The target is the FAD-binding FR-type domain of nitrate reductase [NADPH] from Aspergillus niger.

Target sequence: KSWTKATLVKRTDVSWDTRIFTFQLQHDKQTLGLPIGQHLMIKVADPTSKEAIIRSYTPISDTNQEGTMDLLVKIYFDTPTVKGGKMTMALEKLALGSEIDCKGPTGRFEYL

Starting minibinder sequence: MEREFVSIRDRLKKLLREILAHPEKKREHKKEFKEIKEEFKQYDFSPGMSFAINQIIDLAVGELQ

The two are predicted to dock like this:
């Protein structure tokens, strides 16, 4: 599989440190189809260095949801003495309309 | 293991969505969460399956505190 684009279209602030990020997929009727033992990989550019950050997420949206996917993310913020989570800070700083890359689902389920 | 993984994963995802939609039902959510976690522990899922389920579990723990 290859990387495809997904666009941040909604951010819901569940609490001070928890977000639901809703990403628009490339087609209105597209579903993620999270097969057994698989998860989504997300690639986001570091806002400062522009280097790729790649992490795996299990979306919270229903597997059959069309056109979008929802990620529930706890943000680990930078403090004066401790660096926050690399990916979560990158996601926190994304503007609506920003694109990310996603790939998947990936994983190892065929060996069960 | 395949059917058990799908059942546990989807029930946890649904529970997490219900926790977010109905935070006032925390006691009921905690009860269901405990039951699903105990069921999860009965299986020796692959590393990939375990990762996916544990990621949802960690999110639910955070929301139920």
């Amino acid at each position: 599989k290859s990387w495809t684009k997904a666009t941040l279209v909604k951010r819901t602030d569940v609490s001070w440190d928890t977000r639901i990020f809703t990403f628009q997929l490339q087609h209105d009727k597209q579903t993620l189809g999270l097969p057994i033992g698989q998860h989504l990989m997300i690639k986001v550019a570091d806002p400062t260095s522009k280097e790729a950050i790649i992490r795996s997420y299990t979306p919270i949206s229903d597997t059959n949801q069309e056109g979008t996917m929802d990620l529930l993310v706890k943000i680990y913020f930078d403090t004066p003495t401790v660096k926050g989570g690399k990916m979560t800070m990158a996601l926190e700083k994304l503007a609506l309309g920003s694109e990310i890359d996603c790939k998947g689902p990936t994983g190892r389920f065929e060996y069960l | 293991m395949e059917r058990e993984f799908v059942s546990i994963r989807d029930r946890l995802k649904k529970l997490l969505r219900e926790i977010l939609a109905h935070p006032e039902k925390k006691r009921e959510h905690k009860k269901e969460f405990k039951e699903i976690k105990e069921e999860f522990k009965q299986y020796d899922f692959s590393p990939g399956m375990s990762f996916a389920i544990n990621q949802i579990i960690d999110l639910a723990v955070g929301e139920l505190q």

All structures and binding effects here are computed predictions, not measurements.

With S46V introduced, the binder's predicted affinity falls. Ser46 sits in a binder loop and only grazes the target's Arg108. The mutant cannot be placed reliably on the target, and so faint a contact hardly explains the loss. The starting design remains the running best.

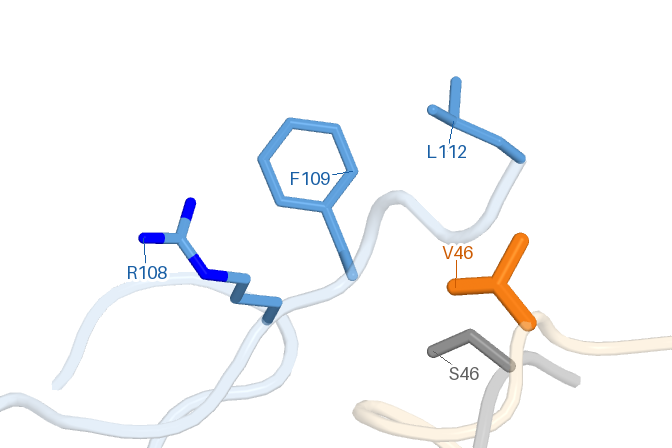
S46V near target Arg108, Phe109 and Leu112, with the old side chain in gray, the new one in orange and target residues in blue. In every panel, a dashed line is a polar contact in that particular model; the text follows the consensus of the predictions, so the two can differ.

Following E2I, the complex shows impaired binding in the model. Glu2, in the binder's first helix, rests against target Ile36. Isoleucine might seem a natural partner for that nonpolar residue, but its contacts are uncertain, and the mutation is dropped.

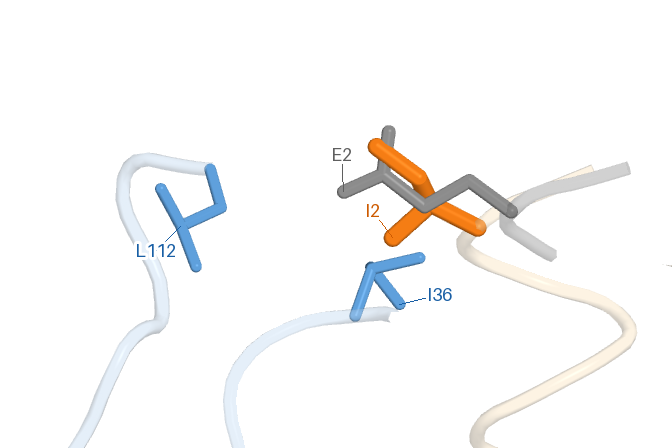
E2I beside target Ile36 and Leu112.

K13M+L20F is a predicted loss for binding. In helix 1, binder Lys13 hydrogen-bonds to the backbone of target Pro59 and Ser61 and lies against Ile60, while binder Leu20 meets target Val14 and Leu72. Methionine cannot donate those bonds, and phenylalanine may crowd the nonpolar patch. Without a dependable structure, either could be responsible.

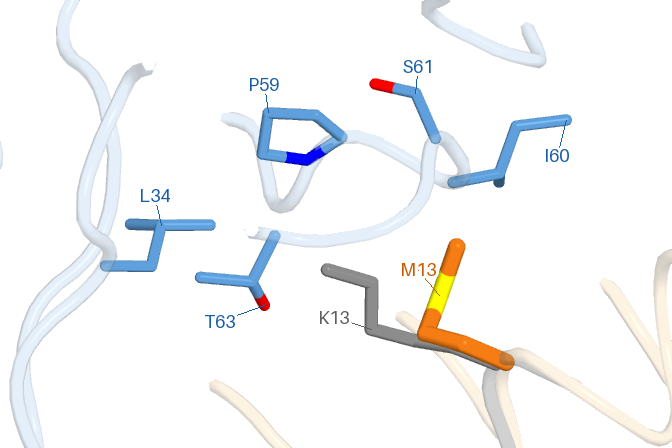
K13M overlaid on the earlier design's pose, with target Pro59, Ile60 and Ser61.

Mutant E2F+R17H, modelled against the target, shows a large loss in affinity. Besides replacing binder Glu2, it removes Arg17, a helix 1 residue that forms a salt bridge with target Asp62 and a hydrogen bond to the backbone of target Ile60. The new geometry is uncertain, but histidine, shorter and mostly uncharged, probably substitutes poorly.

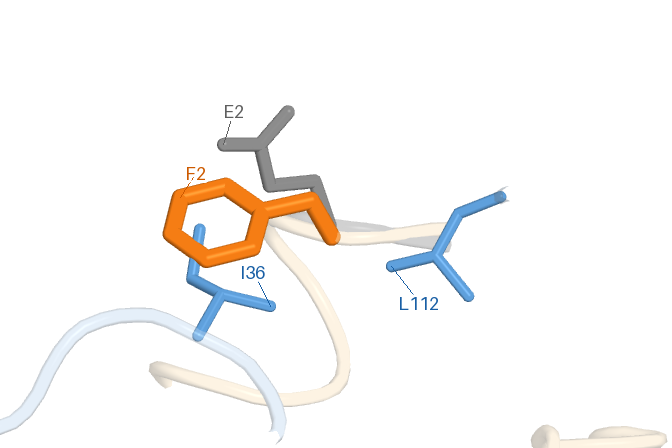
E2F overlaid on the earlier design's pose, with target Ile36 and Leu112.

With F5R+R17M introduced, predicted affinity falls sharply, and no clear binding mode emerges. Binder Phe5, which leans on target Ile36 from helix 1, becomes charged, while position 17 loses the charge that pairs with target Asp62. Both mutants lacking Arg17 fare very poorly, which suggests that it matters, although neither isolates it.

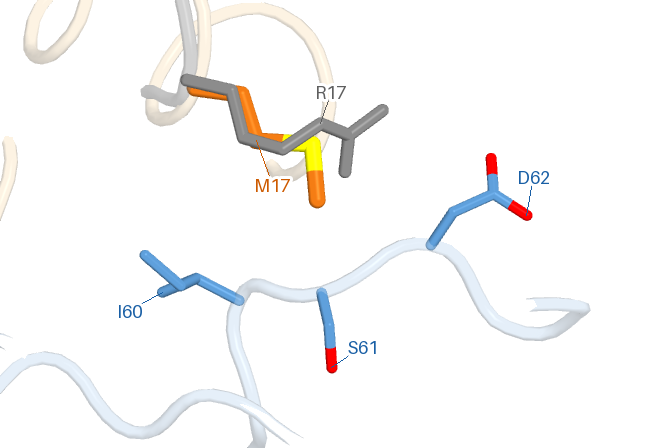
R17M overlaid on the earlier design's pose, with target Ile60, Ser61 and Asp62.

Following K13I+A52W, computed binding is impaired. Isoleucine cannot reproduce binder Lys13's hydrogen bonds to the target backbone. Binder Ala52, in helix 3, just brushes target Thr58, where tryptophan may lack room. Both explanations are inferences, since the mutant's placement is unresolved.

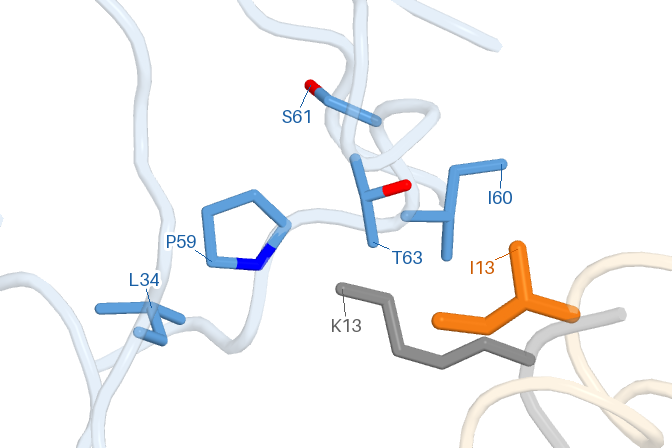
K13I among target Pro59, Ile60, Ser61 and Thr63.

R9A is a loss for predicted binding. Binder Arg9 reaches from helix 1 to hydrogen-bond with the backbone of target Leu34. The mutant yields no trustworthy structure, but alanine has neither the reach nor a side-chain donor, so losing that contact is a plausible cause.

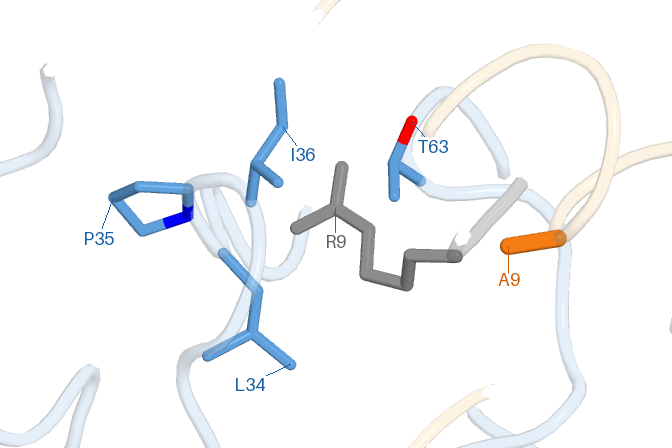
R9A near target Leu34, Pro35 and Ile36.

Mutant Q55I, assessed against the target, shows a large predicted loss in affinity. Binder Gln55, in helix 3, hydrogen-bonds to the backbone of target Ser56 and Thr58, bonds to the Thr58 side chain and lies against Tyr57. Its amide can both donate and accept, which suits exposed backbone. Isoleucine, whose position is uncertain, can do neither and probably leaves those groups unsatisfied.

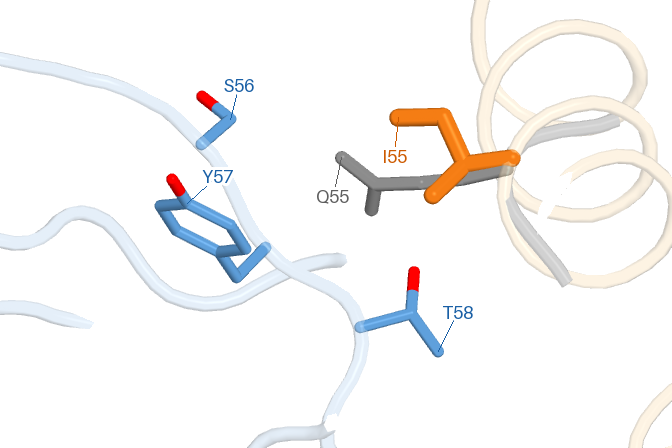
Q55I overlaid on the earlier design's pose, with target Ser56, Tyr57 and Thr58.

With L59S introduced, modelled affinity drops steeply. Binder Leu59, in helix 3, presses against Leu72 on a target strand. The new contacts cannot be assigned, but small, polar serine would probably leave that hydrophobic surface poorly covered.

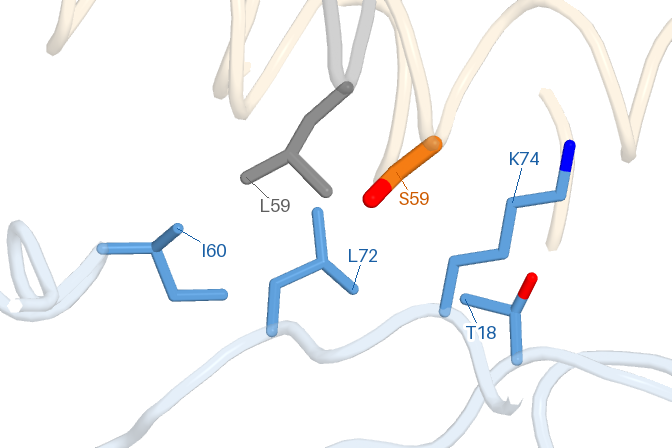
L59S with target Thr18, Ile60, Leu72 and Lys74.

Following R9K+A52S, predicted binding is severely impaired, with no reliable bound arrangement. Lysine keeps binder Arg9's charge but may miss the backbone of target Leu34, while serine adds a hydroxyl near target Thr58. The loss exceeds that of R9A, hinting that binder position 52 contributes, though the effects cannot be separated.

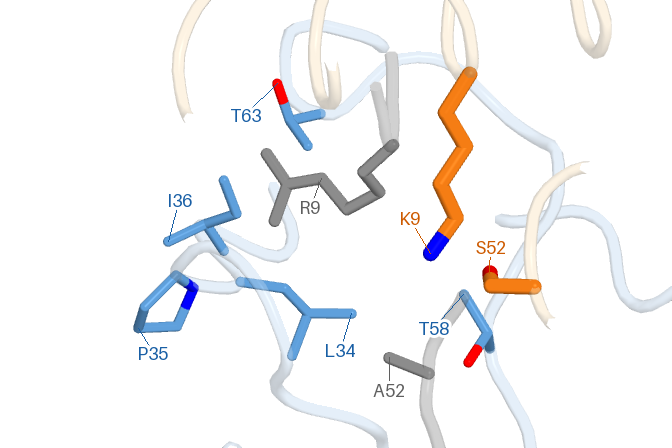
R9K+A52S with target Leu34, Pro35, Ile36 and Thr58.

S46W is a computed loss for binding. Binder Ser46's light touch on target Arg108 again explains little, and tryptophan's contacts are unknown. Since valine also loses, the loop may prefer a small, polar residue. The running best is still the starting design.

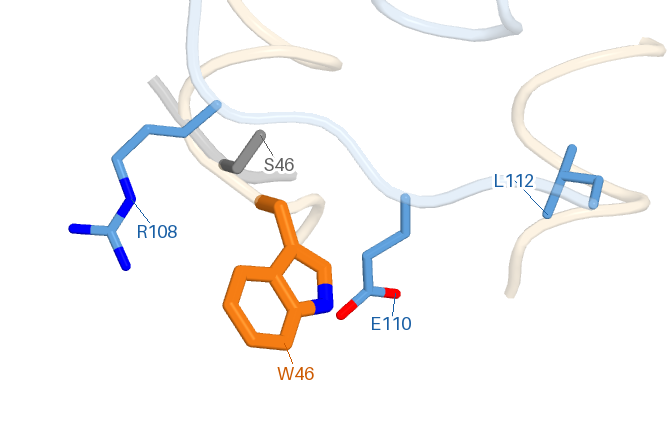
S46W near target Arg108, Glu110 and Leu112.

Mutant I56L, modelled against the target, shows a large gain in affinity. Both side chains sit against target Thr58 from helix 3, but contacts shift elsewhere. Binder Arg17 now also lies against target Ile60, and binder Leu20 reaches target Ile20, while binder Leu16 and Met49 leave target Leu72 and Ile36, respectively. Leucine branches farther from the backbone, which may let the helices settle more snugly. I56L becomes the running best.

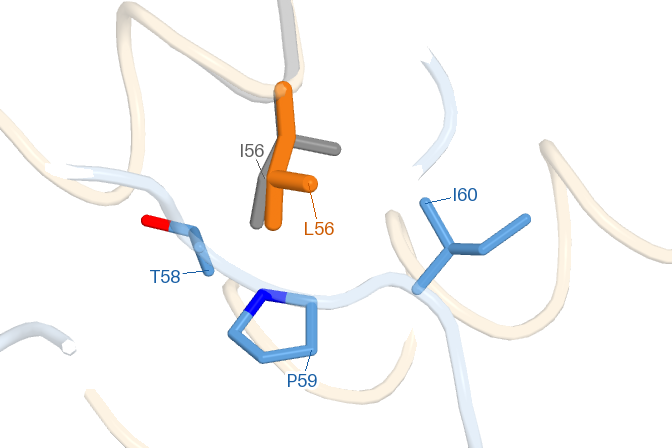
I56L beside target Thr58, Pro59 and Ile60.

With E63D added, predicted affinity falls sharply. Binder Glu63, near the end of helix 3, skims target Val14 and Thr18, whereas aspartate makes no lasting contact. Binder Leu16 regains target Leu72, so the contacts do not readily explain a loss this large. Aspartate's weaker preference for helices may contribute.

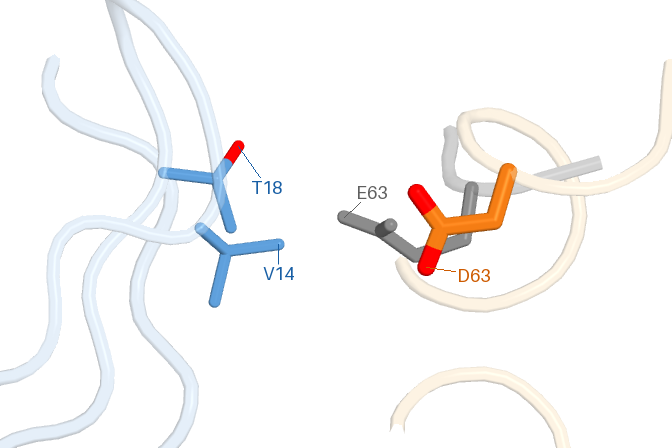
E63D near target Val14 and Thr18.

Following Q55S, the modelled complex shows greatly impaired binding and no well-defined geometry. Serine is polar, but probably too short to bridge the backbone of target Ser56 and Thr58 as binder Gln55 does. Taken with Q55I, this suggests that the position needs both reach and hydrogen bonding.

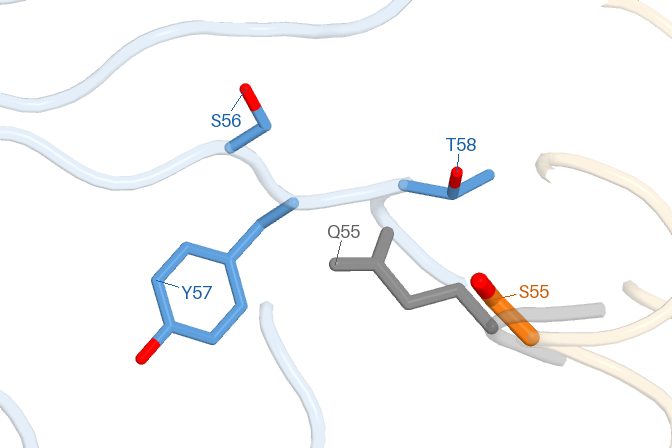
Q55S with target Ser56, Tyr57 and Thr58.

G62H is a predicted gain for binding. Binder Gly62, in helix 3, has no persistent target contact, whereas histidine hydrogen-bonds to target Asp17 and Thr18 and rests against Lys74. The gain plausibly comes from engaging this polar patch, and replacing glycine may also steady the helix. The running best is now I56L+G62H.

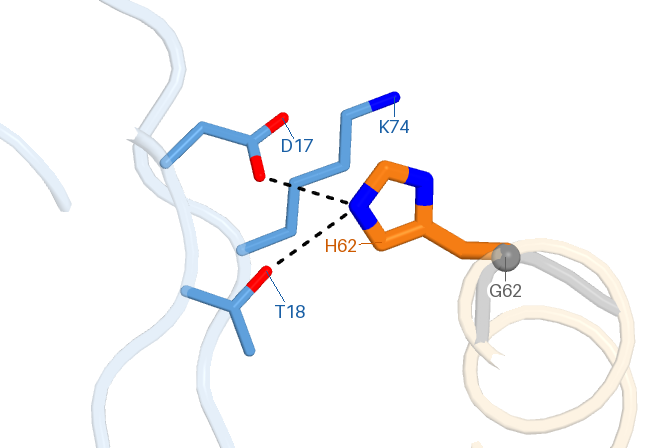
G62H with target Asp17, Thr18 and Lys74.

Mutant H62K, set against the target, shows a large computed loss in affinity. Lysine might be expected to pair with target Asp17, but it also brings positive charge near target Lys74 and lacks the ring that bonds to both Asp17 and Thr18. Either could matter, as the mutant cannot be positioned with confidence.

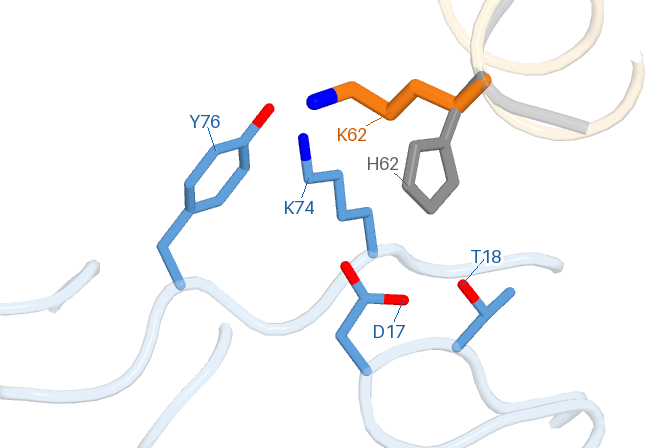
H62K overlaid on the earlier design's pose, with target Asp17, Thr18, Lys74 and Tyr76.

With L56H introduced, expected affinity falls steeply. Histidine keeps leucine's contact with target Thr58 and even adds a hydrogen bond to its backbone, but binder Leu16 loses target Ile60. The extra bond apparently fails to repay the cost of disturbed packing or of burying a polar ring. Binder Leu56 stays.

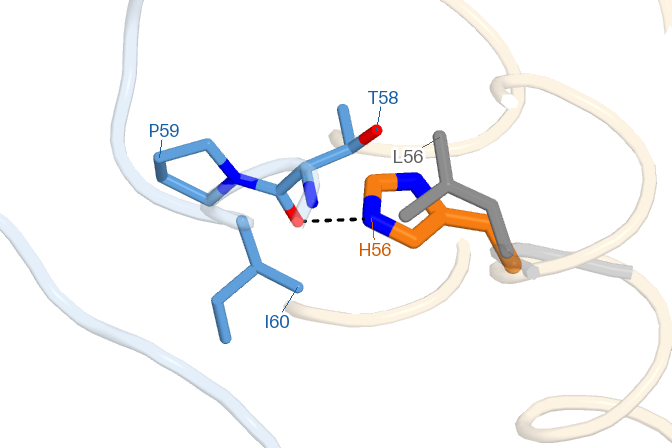
L56H beside target Thr58, Pro59 and Ile60.

Following M49Q+E63L, the complex shows improved predicted binding. At binder position 49, in helix 3, neither methionine nor glutamine holds a steady target contact. Binder Leu63 grazes target Val14 and Thr18, as glutamate does, and also Leu72, so it may suit this largely nonpolar surface better. Binder Leu16 regains target Leu72, but that also happens with E63D and cannot alone explain the gain. Neither mutation is isolated, and both join the running best.

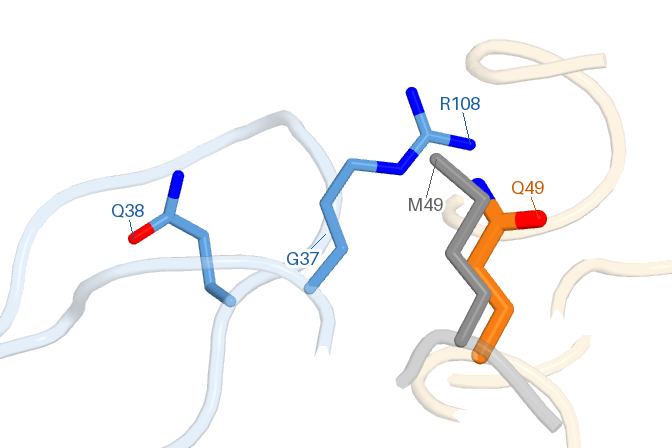
M49Q near target Gly37, Gln38 and Arg108.

The best design overall is M49Q+I56L+G62H+E63L, which has a confidently modelled interface and is predicted to bind far better than the start.

Its sequence: MEREFVSIRDRLKKLLREILAHPEKKREHKKEFKEIKEEFKQYDFSPGQSFAINQLIDLAVHLLQ

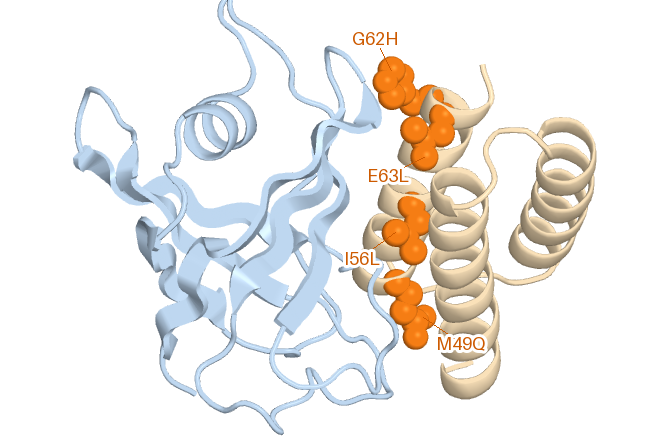
The whole final complex, with the target in pale blue, the binder in pale orange and the side chains that differ from the start as orange spheres.

For this target, the predictions favor two helices that combine nonpolar packing with hydrogen bonds to exposed backbone. On binder helix 1, Leu16 and Leu20 cover the target's Val14, Ile20, Ile60 and Leu72. Long, positive side chains accompany them: binder Arg9 ends up against target Thr58, binder Lys13 bonds to target Ser61 and Thr63, and binder Arg17 pairs with target Asp62. Support for positions 13, 17 and 20 comes only from contacts and double mutants, and for 16 from contacts alone.

On binder helix 3, the predictions favor glutamine at 55 for the backbone of target Ser56 and Thr58, leucines at 56 and 59 against target Thr58 and Leu72, and histidine at 62 for target Asp17, Thr18 and Lys74. Binder Gln49 and Leu63 are favored as a pair. The binder changes to avoid are a short or nonpolar residue at 55, polar replacements at 56 or 59, lysine at 62, aspartate at 63, alanine at 9, and hydrophobic replacements for Glu2 or Ser46.